Scientist: The target is a YbjN domain-containing protein from Corynebacterium lizhenjunii, possibly just one domain of it. Its sequence is: MAKIQEVTIPRLAQACDELGMDYALIAAITDEDGPGAETPAVPEDSCQAEPADTARTVLQTGLPHLSIYCDLQEGTLSAFATWEGRLPATAEDEVAALLGDLNWDFIAPTLSYSLQEAPGPRAQEEIVISANRAMGVAEGLSMQQLRGFLDSAFDSFTQVFEYIAQALPAAVTWENNNA

The starting design is a 63-residue minibinder: RKLVLSEDEWRSFEAFILARAVSRAQAALGGGALVKVSDSDPRFKSRLKRARELYDDFRRRQQ

Folding the sequences together gives this model.
Amino acid sequence: MAKIQEVTIPRLAQACDELGMDYALIAAITDEDGPGAETPAVPEDSCQAEPADTARTVLQTGLPHLSIYCDLQEGTLSAFATWEGRLPATAEDEVAALLGDLNWDFIAPTLSYSLQEAPGPRAQEEIVISANRAMGVAEGLSMQQLRGFLDSAFDSFTQVFEYIAQALPAAVTWENNNA
Amino acid sequence: RKLVLSEDEWRSFEAFILARAVSRAQAALGGGALVKVSDSDPRFKSRLKRARELYDDFRRRQQ
């Protein structure tokens, strides 16, 4: 019988090994509030200070054209995929419409987009698309459950971004021998 | 070709930071809602600069 144990970064790494996936441990994430963390003036006693600026470890792995980051925080395991594809900021309405439809029509993964400045002297904003899935793990998981979540998440990322690549071919930035 | 470009690795990590921020905002507003986040936002930009410094320090320590 599979043993339920606390979910930890080392156990995530073990799950990646068992799935035959390479990974890296990146101790470079901060737990500061996200962008636009305009906490309304917190009149209640904010006895819990803002999270310390302490680097925390995330697990990075990958699939073709996807960088995947697994984060453990406060009893939640989250997997994020960041897509290699990019679009000019002028495509924002088209991207928002597509992602909104996909988020409305499908259970998982949840899609999002952000704006990043392009590298180099032009410094124009580009759209980057990402996907995420999460589950509560406060009660722990067996290794079978942990592998199952990762497999399911990774399959869903592959499927949704294959769809997005077909729907938004201008976003595809990698070489294709599809002649 | 992710393995070929280390600069793309930071852009990917930054995208993850942005996606995590969006996910937190989505949870606050109710699942699937689209919330716009930009790395040029003045309030977020200093946090991203600090994140880049930590990332560069981490990579340097790995040699």

What is the site like?

Colleague: It is mostly beta strands, mixing hydrophobic and polar side chains, with acidic residues nearby. The binder meets it with helix 1, a loop and helix 2. All structures and changes in binding here come from computation, not measurement.

Scientist: What do the binder replacements A15N, R20N and S38F do together?

Colleague: They are predicted to weaken binding greatly. In helix 1, A15 rests on the target's T82, while R20 forms salt bridges with D31 and D71. In the loop, S38 hydrogen-bonds to E125. The variant has no reliable placement. Losing the charge and hydrogen bond could matter, but their effects can't be separated.

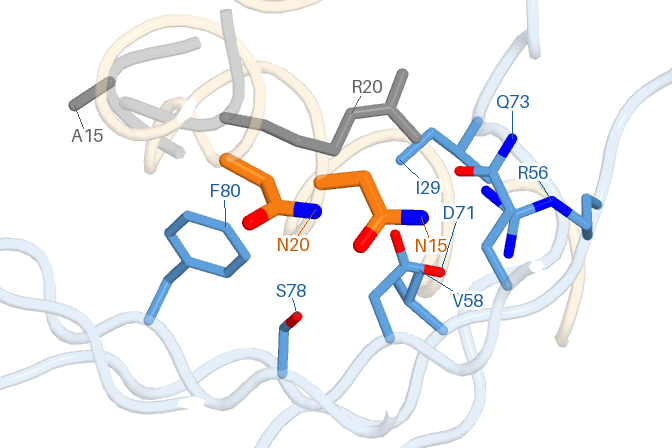
R20N and A15N overlaid on the earlier pose near target I29, D71 and F80, with old side chains gray, new ones orange and target residues blue. Only one of the repeated predictions is pictured each time, with dashes for its possible hydrogen bonds; the text follows the consensus of the predictions, so the two can differ.

Scientist: And E14F, in helix 1?

Colleague: It is predicted to bind far worse than the start. E14 hydrogen-bonds to the target's Q116. Phenylalanine still touches Q116 but cannot make that bond. The binder also shifts, and its F13 and F16 lose contact with target A28 and I29, respectively. The polar link may help hold the helix in register.

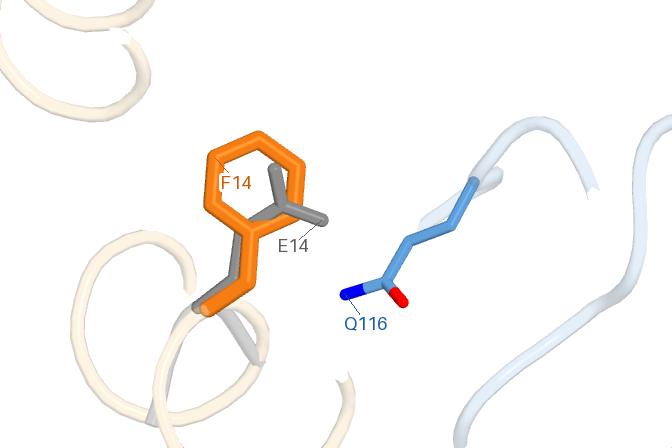
E14F beside target Q116.

Scientist: What about F44M, in helix 2?

Colleague: That is predicted to diminish binding sharply. F44 has no consistent target contact, and the variant's position is uncertain, so the contacts don't explain the loss.

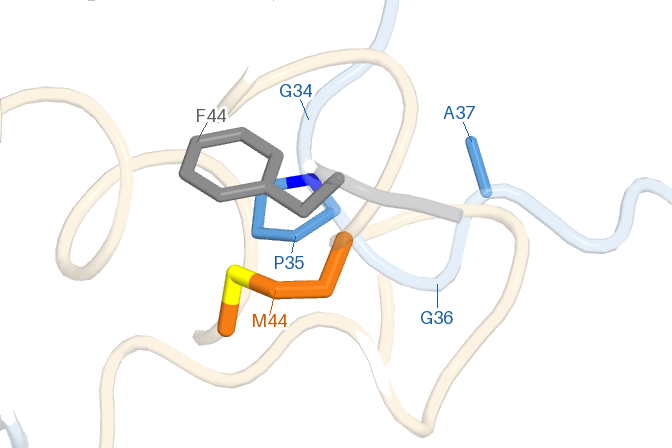
F44M overlaid on the earlier pose near target G34 to A37.

Scientist: How does F13L fare?

Colleague: It is predicted to bind much worse. F13, in helix 1, lies against the target's I26, A28 and Y69. No dependable pose emerges with leucine, which is hydrophobic too but may lack the broad, flat surface this patch suits.

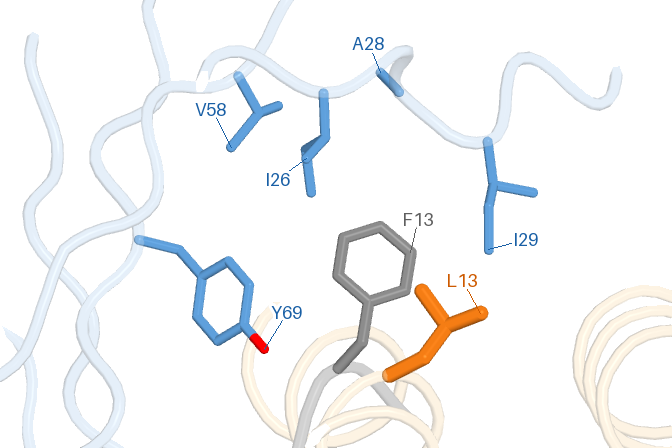
F13L with target I26, A28 and Y69.

Scientist: What happens with A19P?

Colleague: This replacement is predicted to weaken binding severely, and leaves the placement unresolved. A19 only grazes the target's F80 and S130, but sits within helix 1. Proline lacks a backbone amide hydrogen and probably distorts that helix.

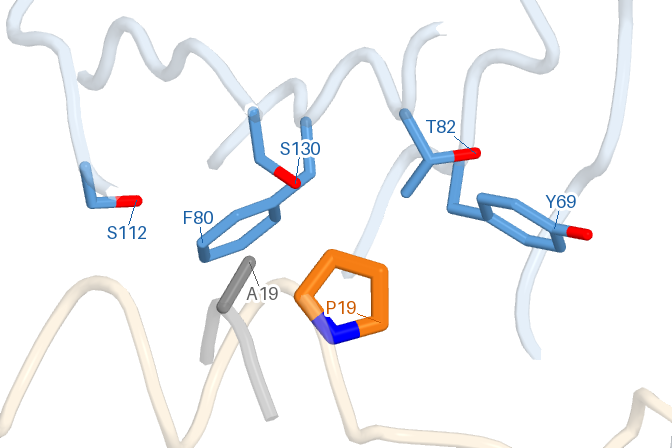
A19P overlaid on the earlier pose near target F80 and S130.

Scientist: And S12R, also in helix 1?

Colleague: It is predicted to boost binding, and becomes the running best. S12 hydrogen-bonds to the target's S67, Y69 and T82, which arginine merely brushes. The binder's R11 gains contact with target A118, while its R47 loses a salt bridge to E32. These contacts don't readily explain the gain, though positive charge may suit so acidic a target.

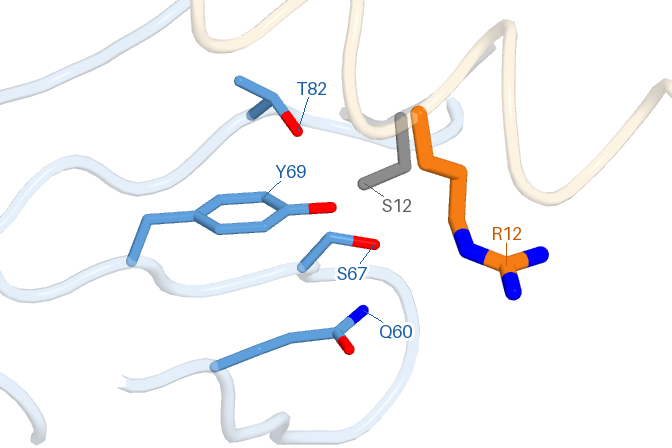
S12R with target S67, Y69 and T82.

Scientist: With R12 in place, what do L18I, R24F and S40D do?

Colleague: They are predicted to diminish binding greatly, with no trustworthy pose. In helix 1, L18 touches the target's S114, and R24 hydrogen-bonds to the backbone of D31. The loop's S40 hydrogen-bonds to E125 beside E117, where aspartate could be repelled. That is just one possible cause.

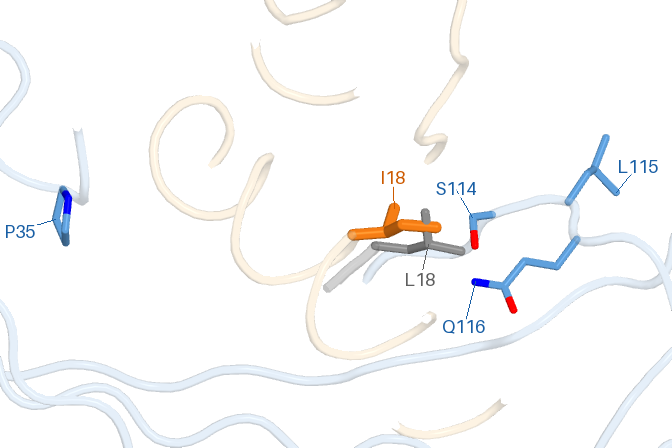
L18I near target S114, L115 and Q116.

Scientist: What about R47N alone?

Colleague: It is predicted to bind far worse than the running best. R47, in helix 2, now only skims the target's E32 and G34, and the variant can't be placed reliably. Such light contact explains little, but longer-range attraction to this acidic loop may count.

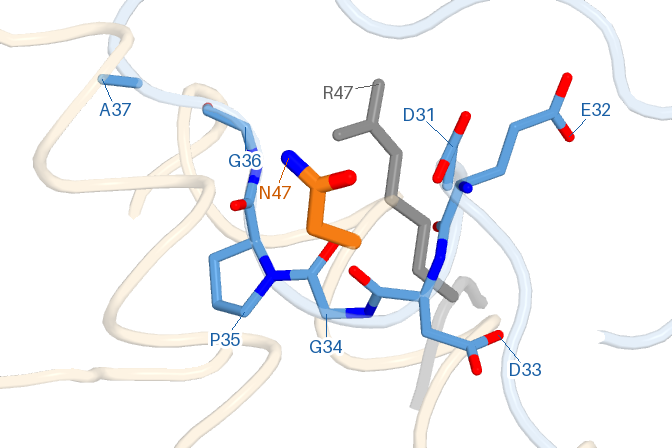
R47N overlaid on the earlier pose beside target D31 to A37.

Scientist: And F58H, further along helix 2?

Colleague: Binding is predicted to stay about the same, so the replacement isn't kept. F58 lies along the target strand from L25 to A28. Histidine still touches I26 and A27 and hydrogen-bonds to the backbone of L25 and A27, perhaps offsetting lost hydrophobic contact.

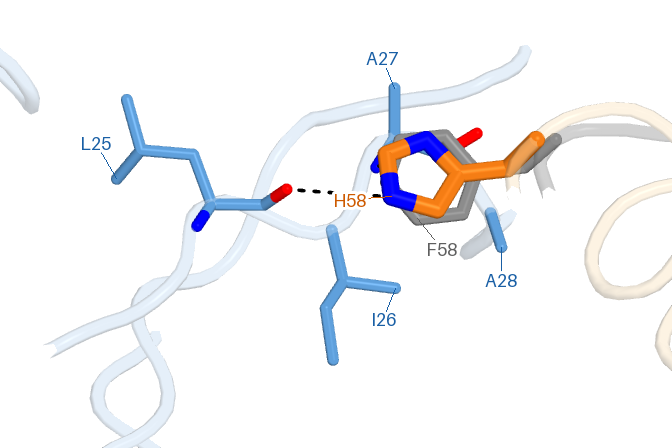
F58H along target L25 to A28.

Scientist: How does the trial of R11K, R20S and R47N turn out?

Colleague: It is predicted to weaken binding heavily, without a clear pose. R11, in helix 1, hydrogen-bonds to the target's Q116 and E117 and pairs with E126, a network lysine may not reproduce. Serine cannot replace R20's salt bridges. But R47N is already very costly alone, so neither of the others can be blamed individually.

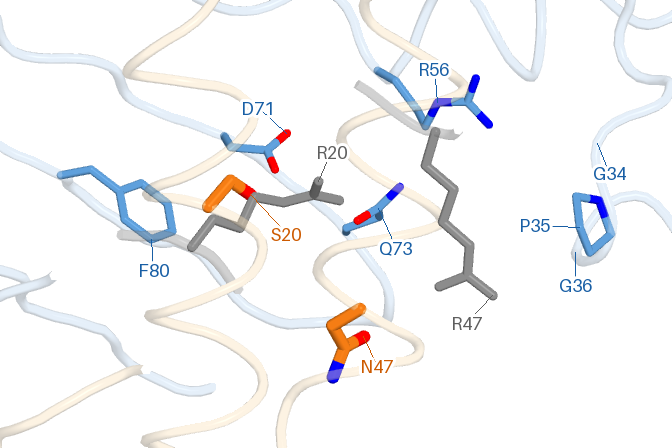
R20S and R47N with target G34, P35, D71 and F80.

Scientist: What of I17V, K36Y and R47I?

Colleague: That variant is predicted to bind much worse, and its placement is uncertain. I17, in helix 1, hardly reaches the target's D33. The loop's K36 forms a salt bridge with E92, which tyrosine cannot, and position 47 again loses its charge. Either lost charge might contribute.

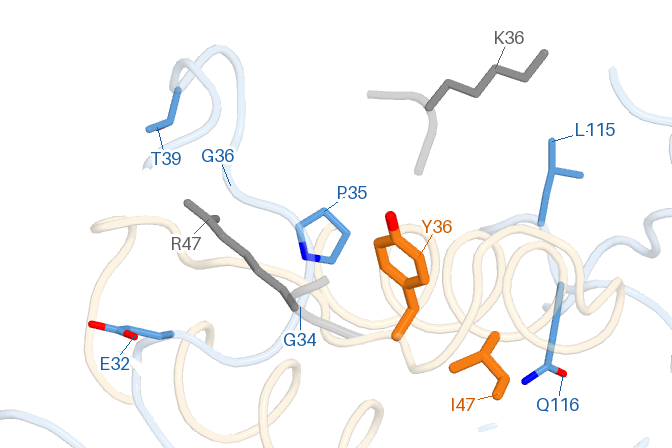
K36Y and R47I overlaid on the earlier pose near target E32, P35 and L115.

Scientist: And K36R, Y55F and F58H?

Colleague: Together they are predicted to strengthen binding, and all join R12 in the running best. R36 keeps the salt bridge to the target's E92 and the contact with L115, and now also lies against E92. In helix 2, F55 covers I26 and A28 as tyrosine does, and H58 again bonds to the strand's backbone. The binder's L34 also gains contact with target L99. Since F58H is neutral alone, the gain probably involves the other replacements or the combination.

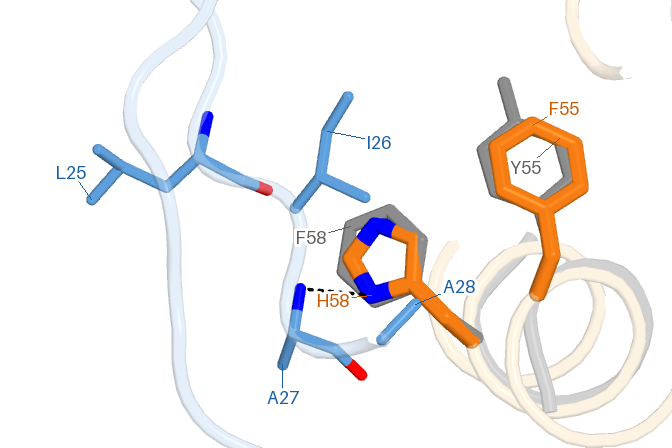
F58H and Y55F along target L25 to A28.

Scientist: What do F13Y, F16N and A19Q do to helix 1?

Colleague: They are predicted to diminish binding drastically, leaving no reliable pose. F16 sits among the target's I29, V58, Y69 and F80, next to the patch F13 covers. Adding polar groups there, and bulk at A19, plausibly spoils the fit, though no single replacement is isolated.

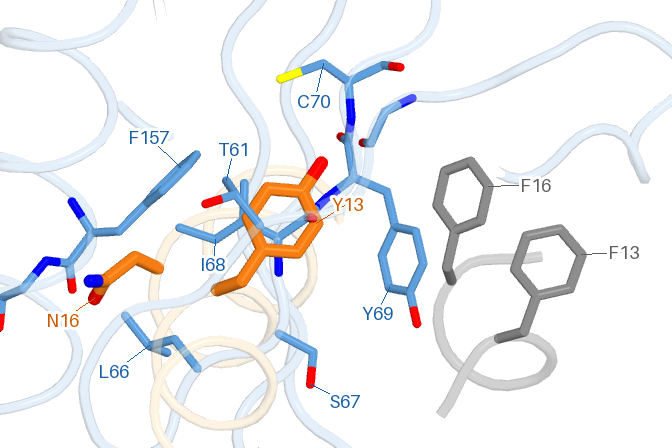
F13Y and F16N overlaid on the earlier pose near target S67, I68 and Y69.

Scientist: How about D39S, S40R and F44M?

Colleague: This variant is predicted to bind better, and all its replacements enter the running best. In the loop, S39 keeps backbone hydrogen bonds with the target's L115 and E117 while removing a negative charge near E117 and E125. R40 trades serine's bond to E125 for a salt bridge with E117 and a hydrogen bond to the backbone of A123. M44 loses phenylalanine's contact with target P35. Better charge matching is a plausible cause, but the credit is shared. F44M, so costly alone in the starting design, is tolerated in this setting.

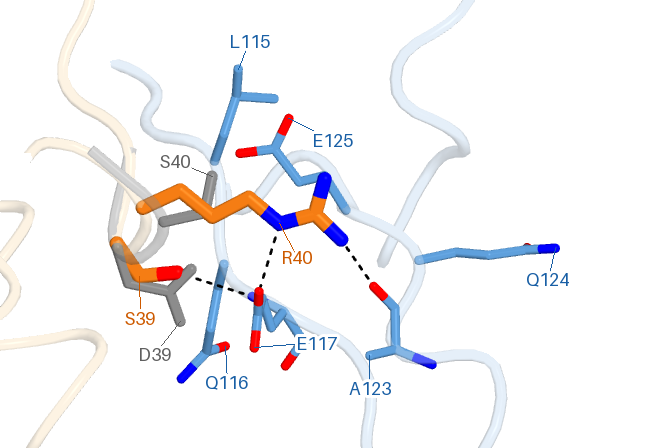
D39S and S40R with target L115, E117, A123 and E125.

Scientist: And S23V, in helix 1?

Colleague: It is predicted to leave binding essentially unchanged and isn't kept. Both serine and valine touch the target's F80, and the binder's R11 loses contact with A118. The added hydrophobic surface seems to bring no net benefit.

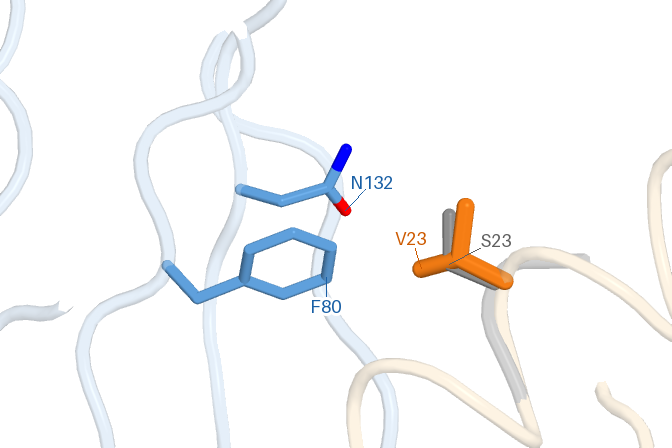
S23V near target F80 and N132.

Scientist: Which design comes out best overall?

Colleague: The one carrying S12R, K36R, D39S, S40R, F44M, Y55F and F58H. It is predicted to bind far better than the start, with a confidently modelled interface. Its sequence is: RKLVLSEDEWRRFEAFILARAVSRAQAALGGGALVRVSSRDPRMKSRLKRARELFDDHRRRQQ

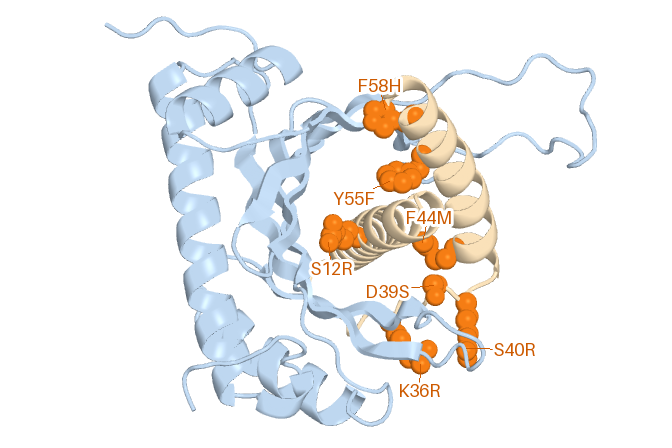
The whole final complex, with the target pale blue, the binder pale orange and side chains that differ from the start as orange spheres.

Scientist: So what does this target want from a binder?

Colleague: The predictions favor an intact helix 1 with phenylalanines at 13 and 16 over the hydrophobic strands, glutamate at 14 for the target's Q116, and arginine at 12. The best design also sets arginines at 11, 20, 36, 40 and 47 against the target's acidic residues, although only position 47 is tested alone. Its loop pairs backbone to backbone with target L115 through V37 and S39, and rings at 55 and 58 cover the strand around target I26. Position 58 accepts phenylalanine or histidine, and 23 serine or valine.

They disfavor proline within helix 1, leucine at 13, phenylalanine at 14 and loss of charge at 47. Less certainly, avoid polar side chains at 16, shortening R20, and acidic residues facing the target's E117 and E125.